# Substitutions in a minibinder against YdeE

Our target was the putative transcriptional regulator YdeE: MQLQLIQQIRTNNFDDEQVMDKIKTMWQEASKELTEHTSDIYGVYYDYESDYKGDYSLGVGILGDETPVIAISPSENYKVFPVDHKDEQGIMKAWSKIWKLEEEGTLHRVYTVDFEKYAPNGEIEIHIAVKE

We started from this 83-residue minibinder: SGYTKEYRNLLLRTKLIRTALARIDHLLKENTKESKKKALRVAKHGISIIKEVVEQVPEVPMTDADKEFIQYAKDLIKELEGQ

Folding the sequences together gives this model.
């Protein structure tokens, strides 16, 4: 699967004091380019320095092959976390569950490429790259 | 159907709240004078940025999640400034 990036940033959830501004601006600029887009939209986490506490790149992507592109290997194993789109805290609860499972040693993340998939009907999934 | 201005705005608020809460939780667990000062800045910034994003699309009012975050952040500011 190939994701062409519309917008991208480099940040750190905990050490970058501008992380919220960067996320806001990235999505606002991406939204301008996607006003007529009617297919899935992706939040793409890539180029991890280490684990979720380290520096990483975040992008907004769509299916396509225009550079810059992020390739998802068909051999990569993913655990899919559905998000209840009727729950206003659904994305936050899903990420909290992922981080808790990782800290408990029951989710073995490989930190290649992770992504959020946003369907036009409002359904959301979080795809986490795993060892098995 | 599709990706309306309203839906994208709501989605952005959710991402910003998640980021702010994760940062605040991490900083409060560090439990130092410096990390509490940072948590205070994150709480203030979080209120400001959520209000800004809400105002950009007046057709989508504050949700319960927006209000809960803002109230949480206000309470935290009051607690930390009172120490």
């Amino acid at each position: 699967m190939q994701l062409q990036l519309i917008q991208q940033i480099r940040t750190n959830n905990f050490d970058d004091e501008q992380v919220m501004d960067k996320i806001k601006t990235m999505w606002q600029e991406a939204s301008k380019e996607l006003t007529e887009h009617t297919s899935d939209i992706y939040g793409v986490y890539y180029d991890y320095e280490s684990d979720y506490k380290g520096d990483y790149s975040l992008g907004v992507g769509i299916l396509g092959d225009e550079t810059p592109v992020i390739a998802i290997s068909p051999s990569e194993n993913y655990k899919v976390f559905p998000v209840d789109h009727k729950d206003e805290q659904g994305i936050m609860k899903a990420w909290s569950k992922i981080w808790k499972l990782e800290e408990e040693g029951t989710l073995h993340r490989v930190y290649t490429v992770d992504f959020e998939k946003y369907a036009p009907n409002g359904e959301i999934e979080i795809h986490i790259a795993v060892k098995e | 159907s599709g990706y309306t201005k309203e839906y994208r705005n709501l989605l952005l608020r959710t991402k910003l709240i998640r980021t702010a809460l994760a940062r605040i939780d991490h900083l409060l667990k560090e439990n130092t004078k410096e990390s509490k000062k940072k948590a205070l800045r994150v709480a203030k910034h979080g209120i400001s940025i959520i209000k800004e994003v809400v105002e950009q699309v007046p057709e989508v009012p504050m949700t319960d999640a927006d209000k809960e975050f803002i109230q949480y952040a206000k309470d935290l500011i009051k607690e930390l400034e009172g120490q």

Let's begin with the site. The binder's first helix ran across the target's M20, I23 and W27 and alongside its M92, W95 and W99. The second helix also reached target M20 and K24, while the start of the third met the target loop carrying E88 and Q89. All structures and outcomes here were computed, and none came from an experiment.

## R18->F

The first step, R18->F, was predicted to strengthen binding, and it became our template, the best design so far and the basis for further substitutions. In helix 1, the arginine had hydrogen-bonded to target Y45 and formed a salt bridge with E116. Phenylalanine gave those up, kept M92 and W95, and added W99. This largely hydrophobic patch seemed to prefer a nonpolar partner.

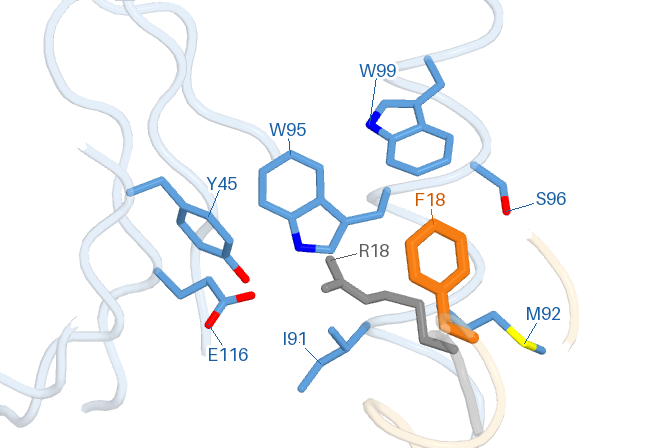
R18->F near target Y45, M92, W95, W99 and E116, with the old side chain gray, the new one orange and target residues blue. Here and below, any dashes link polar atoms that lie close in one sampled model; a bond that most other predictions lack is treated as absent in the text.

## L16->I

With L16->I, predicted binding was reduced, so leucine stayed. Both isomers reached from helix 1 to target M20, I23 and K24, so those contacts did not explain the loss. Branching closer to the backbone may have spoiled the fit.

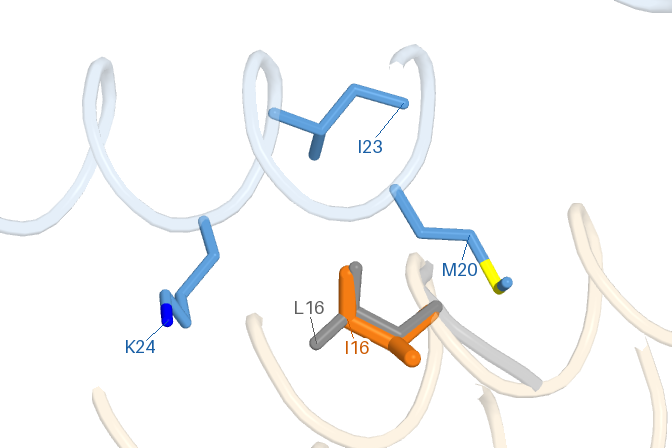
L16->I beside target M20, I23 and K24.

## T14->Q

T14->Q outperformed the template in silico and was carried forward. From helix 1, threonine had hydrogen-bonded to the backbone of target E88. Glutamine kept that bond and also reached the backbone of G90, I91 and M92. Its longer side chain and amide probably suited the groups exposed where this target loop turned into a helix.

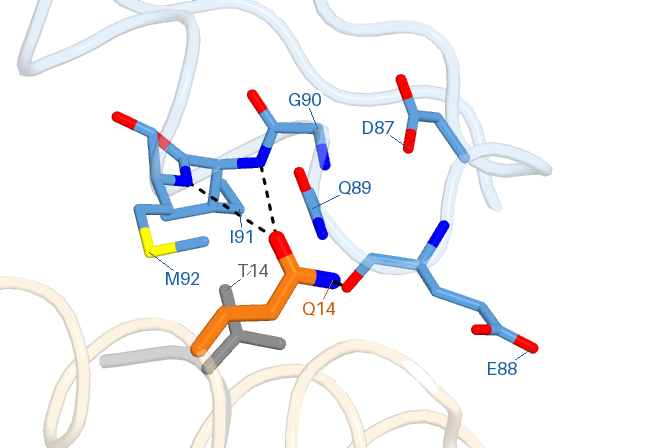
T14->Q with target residues D87 through M92.

## Y7->Q

Y7->Q left predicted binding essentially unchanged and was not kept. The tyrosine had touched target H85, G122 and I124, whereas glutamine found no lasting partner. Those contacts apparently contributed little.

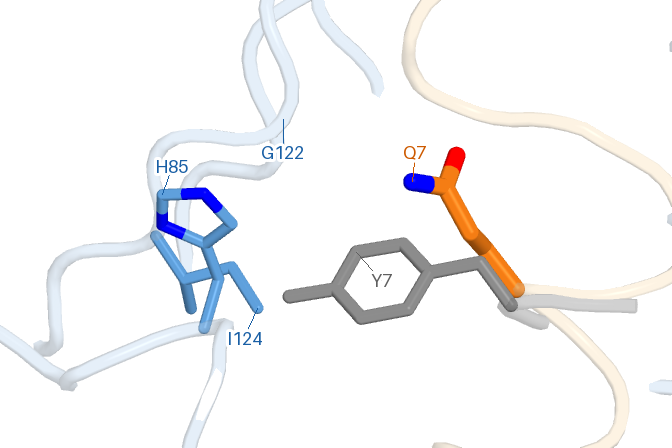
Y7->Q near target H85, G122 and I124.

## A22->K

Next came A22->K, which performed about as well as the template in silico. Either side chain rested against target W99 from helix 1, so there seemed to be room for length and charge, but no reward. We kept alanine.

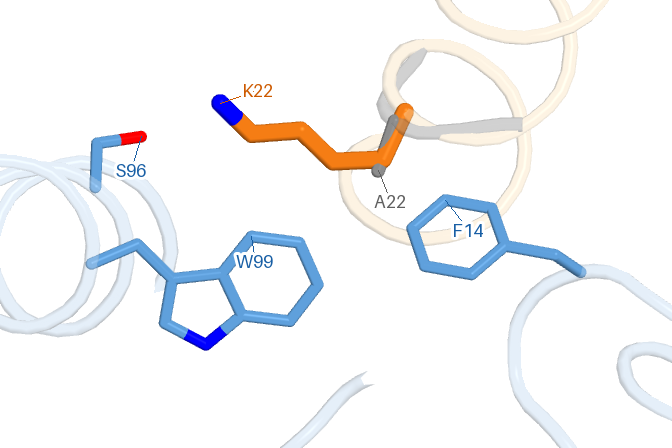
A22->K near target F14, S96 and W99.

## I49->F

The I49->F variant was expected to be a much weaker binder and was dropped. In helix 2, isoleucine had lain against target M20 and D21. The ring added target K24, but binder H45 lost its contact with M20, suggesting that the extra bulk disturbed its neighbors.

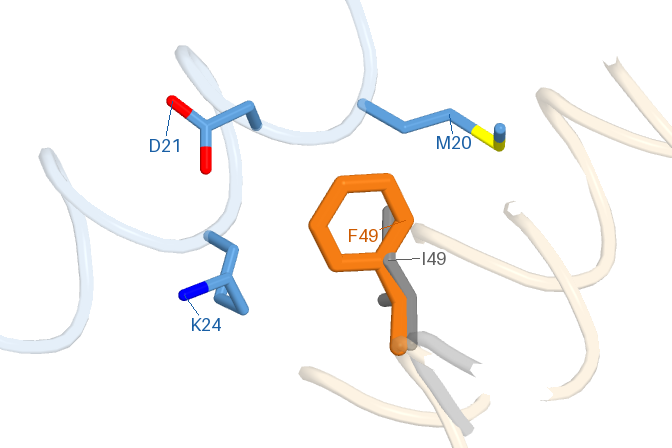
I49->F beside target M20, D21 and K24.

## T19->I

Predicted binding held steady with T19->I, and the template stood. This helix 1 position kept target V19 while exchanging M20 for N13, perhaps a roughly even trade.

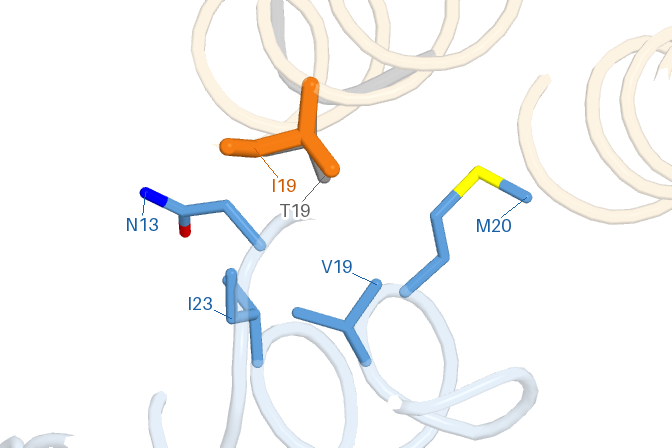
T19->I among target N13, V19, M20 and I23.

## Y7->F

Y7->F made no appreciable difference to predicted binding, so tyrosine remained. Without its hydroxyl, the ring still touched target H85 and I124 but lost the hydrogen bonds to the H85 and G122 backbone. As with glutamine, those bonds looked dispensable.

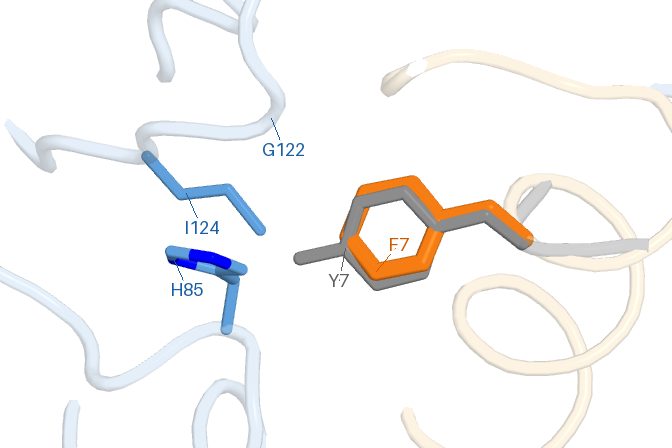
Y7->F near target H85, G122 and I124.

## L12->E

L12->E was predicted to weaken binding sharply and was set aside. Leucine had nestled against target I23, K24 and W27 from helix 1, and glutamate retained only K24. This template probably depended on that hydrophobic cover, and no salt bridge to the lysine formed in compensation.

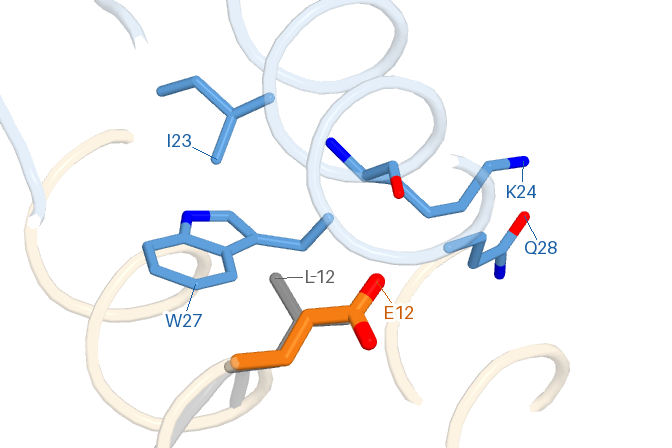
L12->E beside target I23, K24, W27 and Q28.

## V42->W

V42->W, in helix 2, underperformed in silico, and we kept valine. Where valine had only grazed target M20, tryptophan pressed on E17, V19 and M20. Meanwhile, binder R23 left target N13 and V19 for F14 and E17. That rearrangement may have cost more than the larger ring offered.

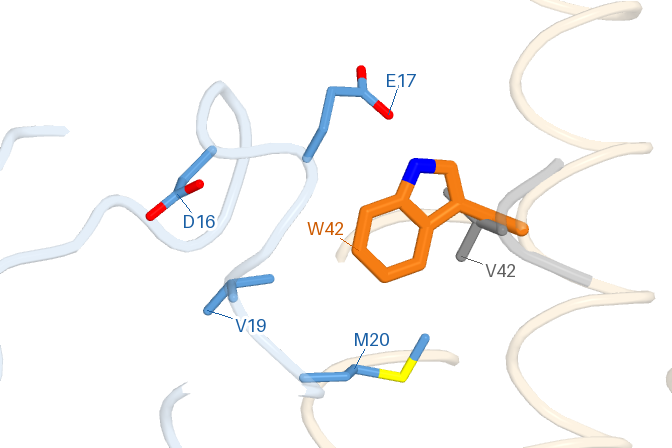
V42->W near target D16, E17, V19 and M20.

## L21->F

With L21->F, predicted binding was about the same, and the substitution went no further. This helix 1 leucine had merely brushed target M92, and phenylalanine made no stable contact, so little seemed at stake.

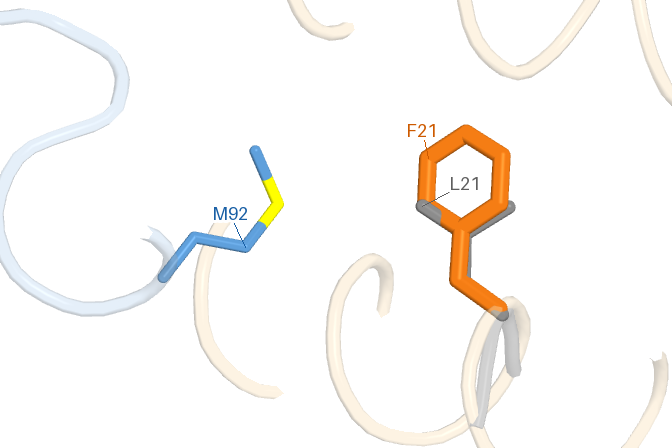
L21->F near target M92.

## A39->L

A39->L matched the template in silico and was not adopted. Neither side chain at this helix 2 position engaged the target consistently, which plausibly accounted for the result.

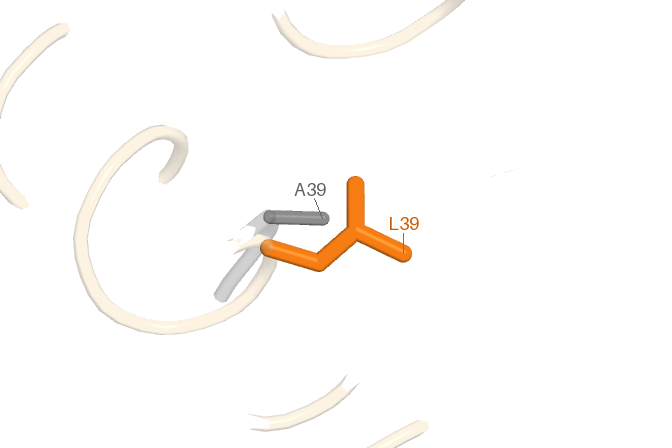
A39->L, with no target residue close enough to be drawn.

## R8->F, H26->K and L27->F

This step combined R8->F, H26->K and L27->F in helix 1. The variant was predicted to bind more tightly and became the template.

Arginine at position 8 had hydrogen-bonded to target S31, whereas phenylalanine spread across W27, S31, L34 and I41. Lysine at 26 lay against target F14, as histidine had, and the new ring at 27 just reached the same residue. Binder Y3 also gained contacts with target H37 and S39. The broader hydrophobic packing at position 8 offered a tempting explanation, but none of these substitutions was tested alone, so the credit belonged to the set.

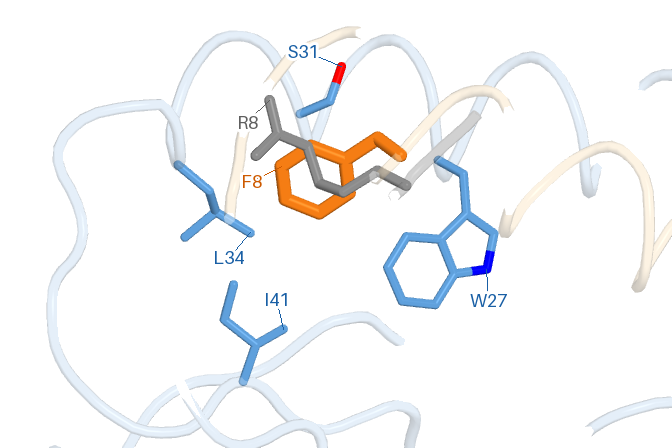
R8->F among target W27, S31, L34 and I41.

## T63->D

T63->D was neutral for predicted binding, so threonine stayed. In the loop before helix 3, both residues touched target E88. Aspartate put a negative charge next to that glutamate, a repulsion perhaps softened by surrounding water.

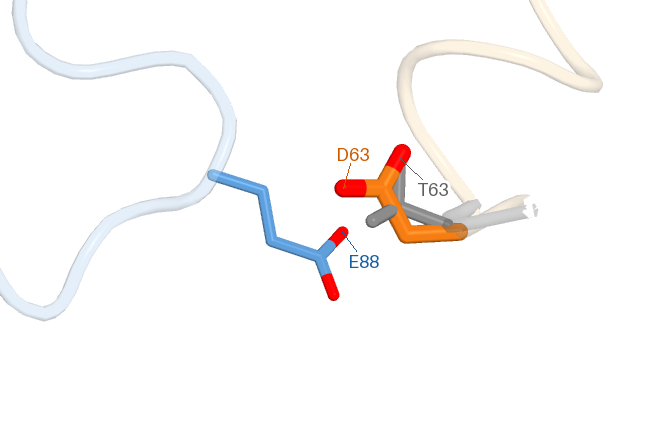
T63->D beside target E88.

## S1->T, F18->W and K26->F

Together, S1->T, F18->W and K26->F left predicted binding about where it was, and none was retained. Position 1 lost its hydrogen bond to the backbone of target H37. Tryptophan at 18 met target M92, W95, S96 and W99, just as phenylalanine had, while the ring at 26 added target K53 to F14. Binder Q14 lost its bond to the target E88 backbone. Gains and losses may have cancelled, or each may have been small.

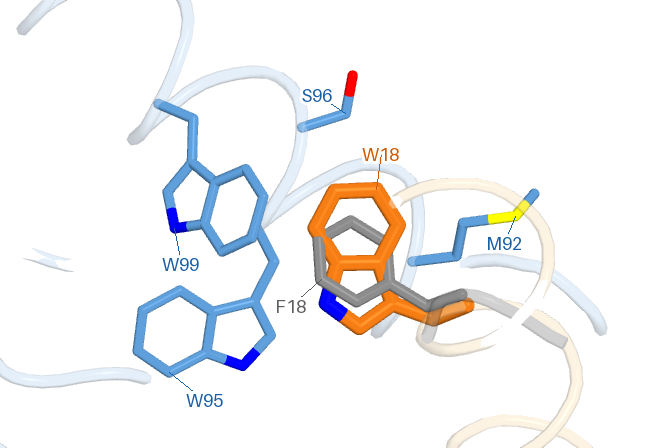
F18->W against target M92, W95, S96 and W99.

## L12->E

On the current template, L12->E left predicted binding roughly unchanged, and leucine was kept. Glutamate lost target I23 and K24, but stayed against W27 and Q28 and hydrogen-bonded to Q28.

Recall how costly this substitution had been earlier. The hydrogen bond may have compensated this time, or binder F8, now also covering target W27, may have made leucine less necessary. The effect of a substitution depended on the design around it.

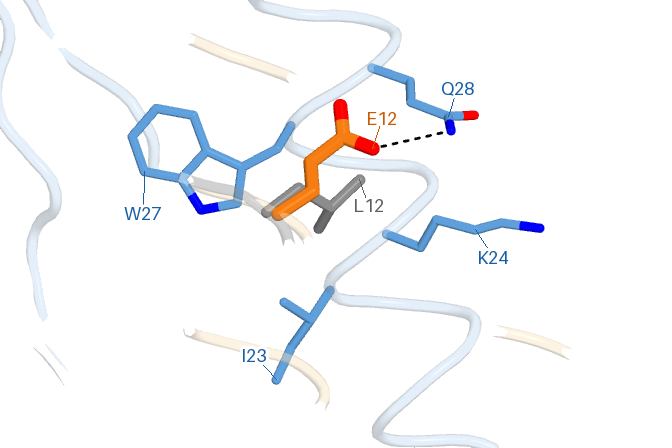
L12->E with target I23, K24, W27 and Q28.

## L16->F

The L16->F variant was predicted to bind far more weakly and was discarded. Leucine had spanned target M20, I23 and K24, but phenylalanine touched only M20. Binder I49 and E52 also lost their packing against target K24. Taken with the isoleucine result, this suggested a space that needed leucine's shape as well as its hydrophobicity.

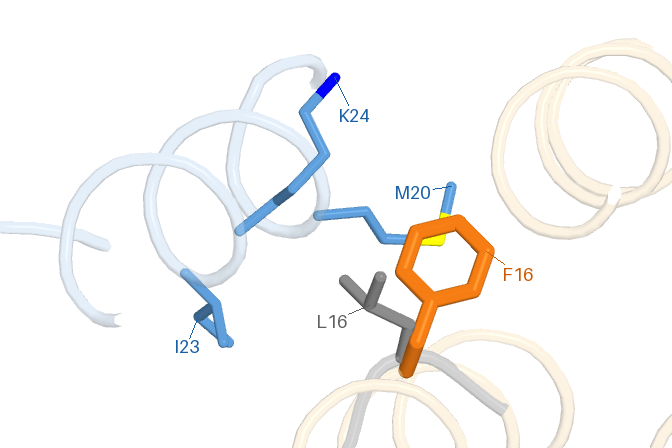
L16->F beside target M20, I23 and K24.

## F18->V

F18->V performed on a par with the template in silico, so phenylalanine remained. Valine kept target M92 and W99 while giving up W95 and S96. The earlier gain here therefore probably owed more to replacing arginine with a nonpolar residue than to the aromatic ring itself.

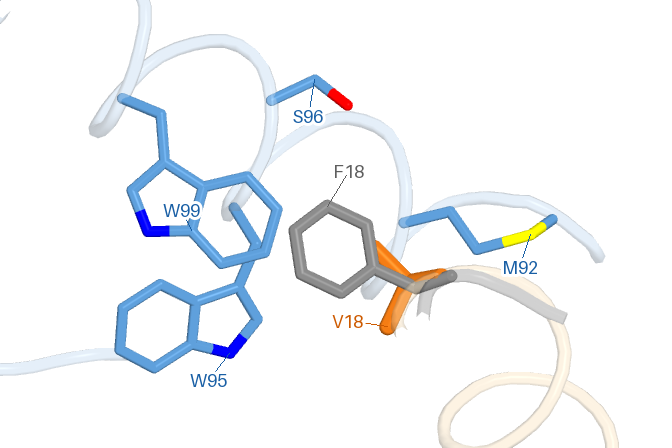
F18->V near target M92, W95, S96 and W99.

## The design with R8->F, T14->Q, R18->F, H26->K and L27->F

The best design overall carried these five substitutions. It was expected to be a much stronger binder than the start, and its interface was modelled with confidence.

Here is its sequence: SGYTKEYFNLLLRQKLIFTALARIDKFLKENTKESKKKALRVAKHGISIIKEVVEQVPEVPMTDADKEFIQYAKDLIKELEGQ

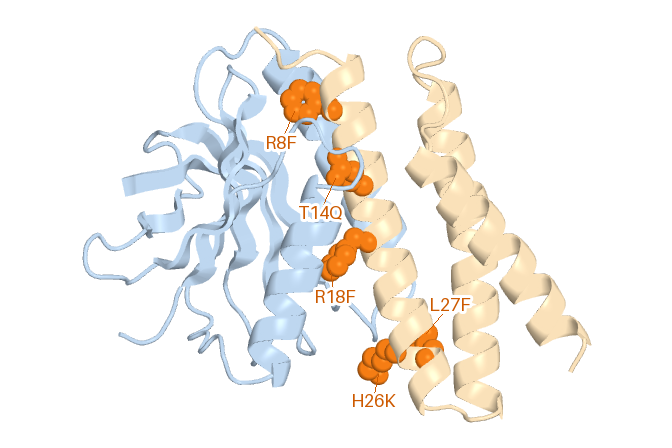
The final complex, with the target pale blue, the binder pale orange and side chains that differ from the start as orange spheres.

So what did YdeE want from a binder? The predictions favored a largely nonpolar face on helix 1. That meant leucine at 16 against target M20, I23 and K24, and a hydrophobic residue of flexible size at 18 against target M92 and W99. Leucine was the safer choice at 12, and binder F8, K26 and F27 were favored as a group.

Among polar residues, the predictions favored glutamine at 14, reaching the target backbone around G90 and I91. Binder K15 paired with target E116 and binder R23 bonded to the backbone around target N13, although neither was varied. Positions 7, 19, 21, 22, 39 and 63 tolerated the substitutions tried without benefiting.

The predictions argued against isoleucine or phenylalanine at 16, against glutamate at 12 unless the surrounding design supported it, and against large rings at 42 and 49. Around target M20, they favored keeping the smaller aliphatic side chains, even when a bulkier one touched more of the target.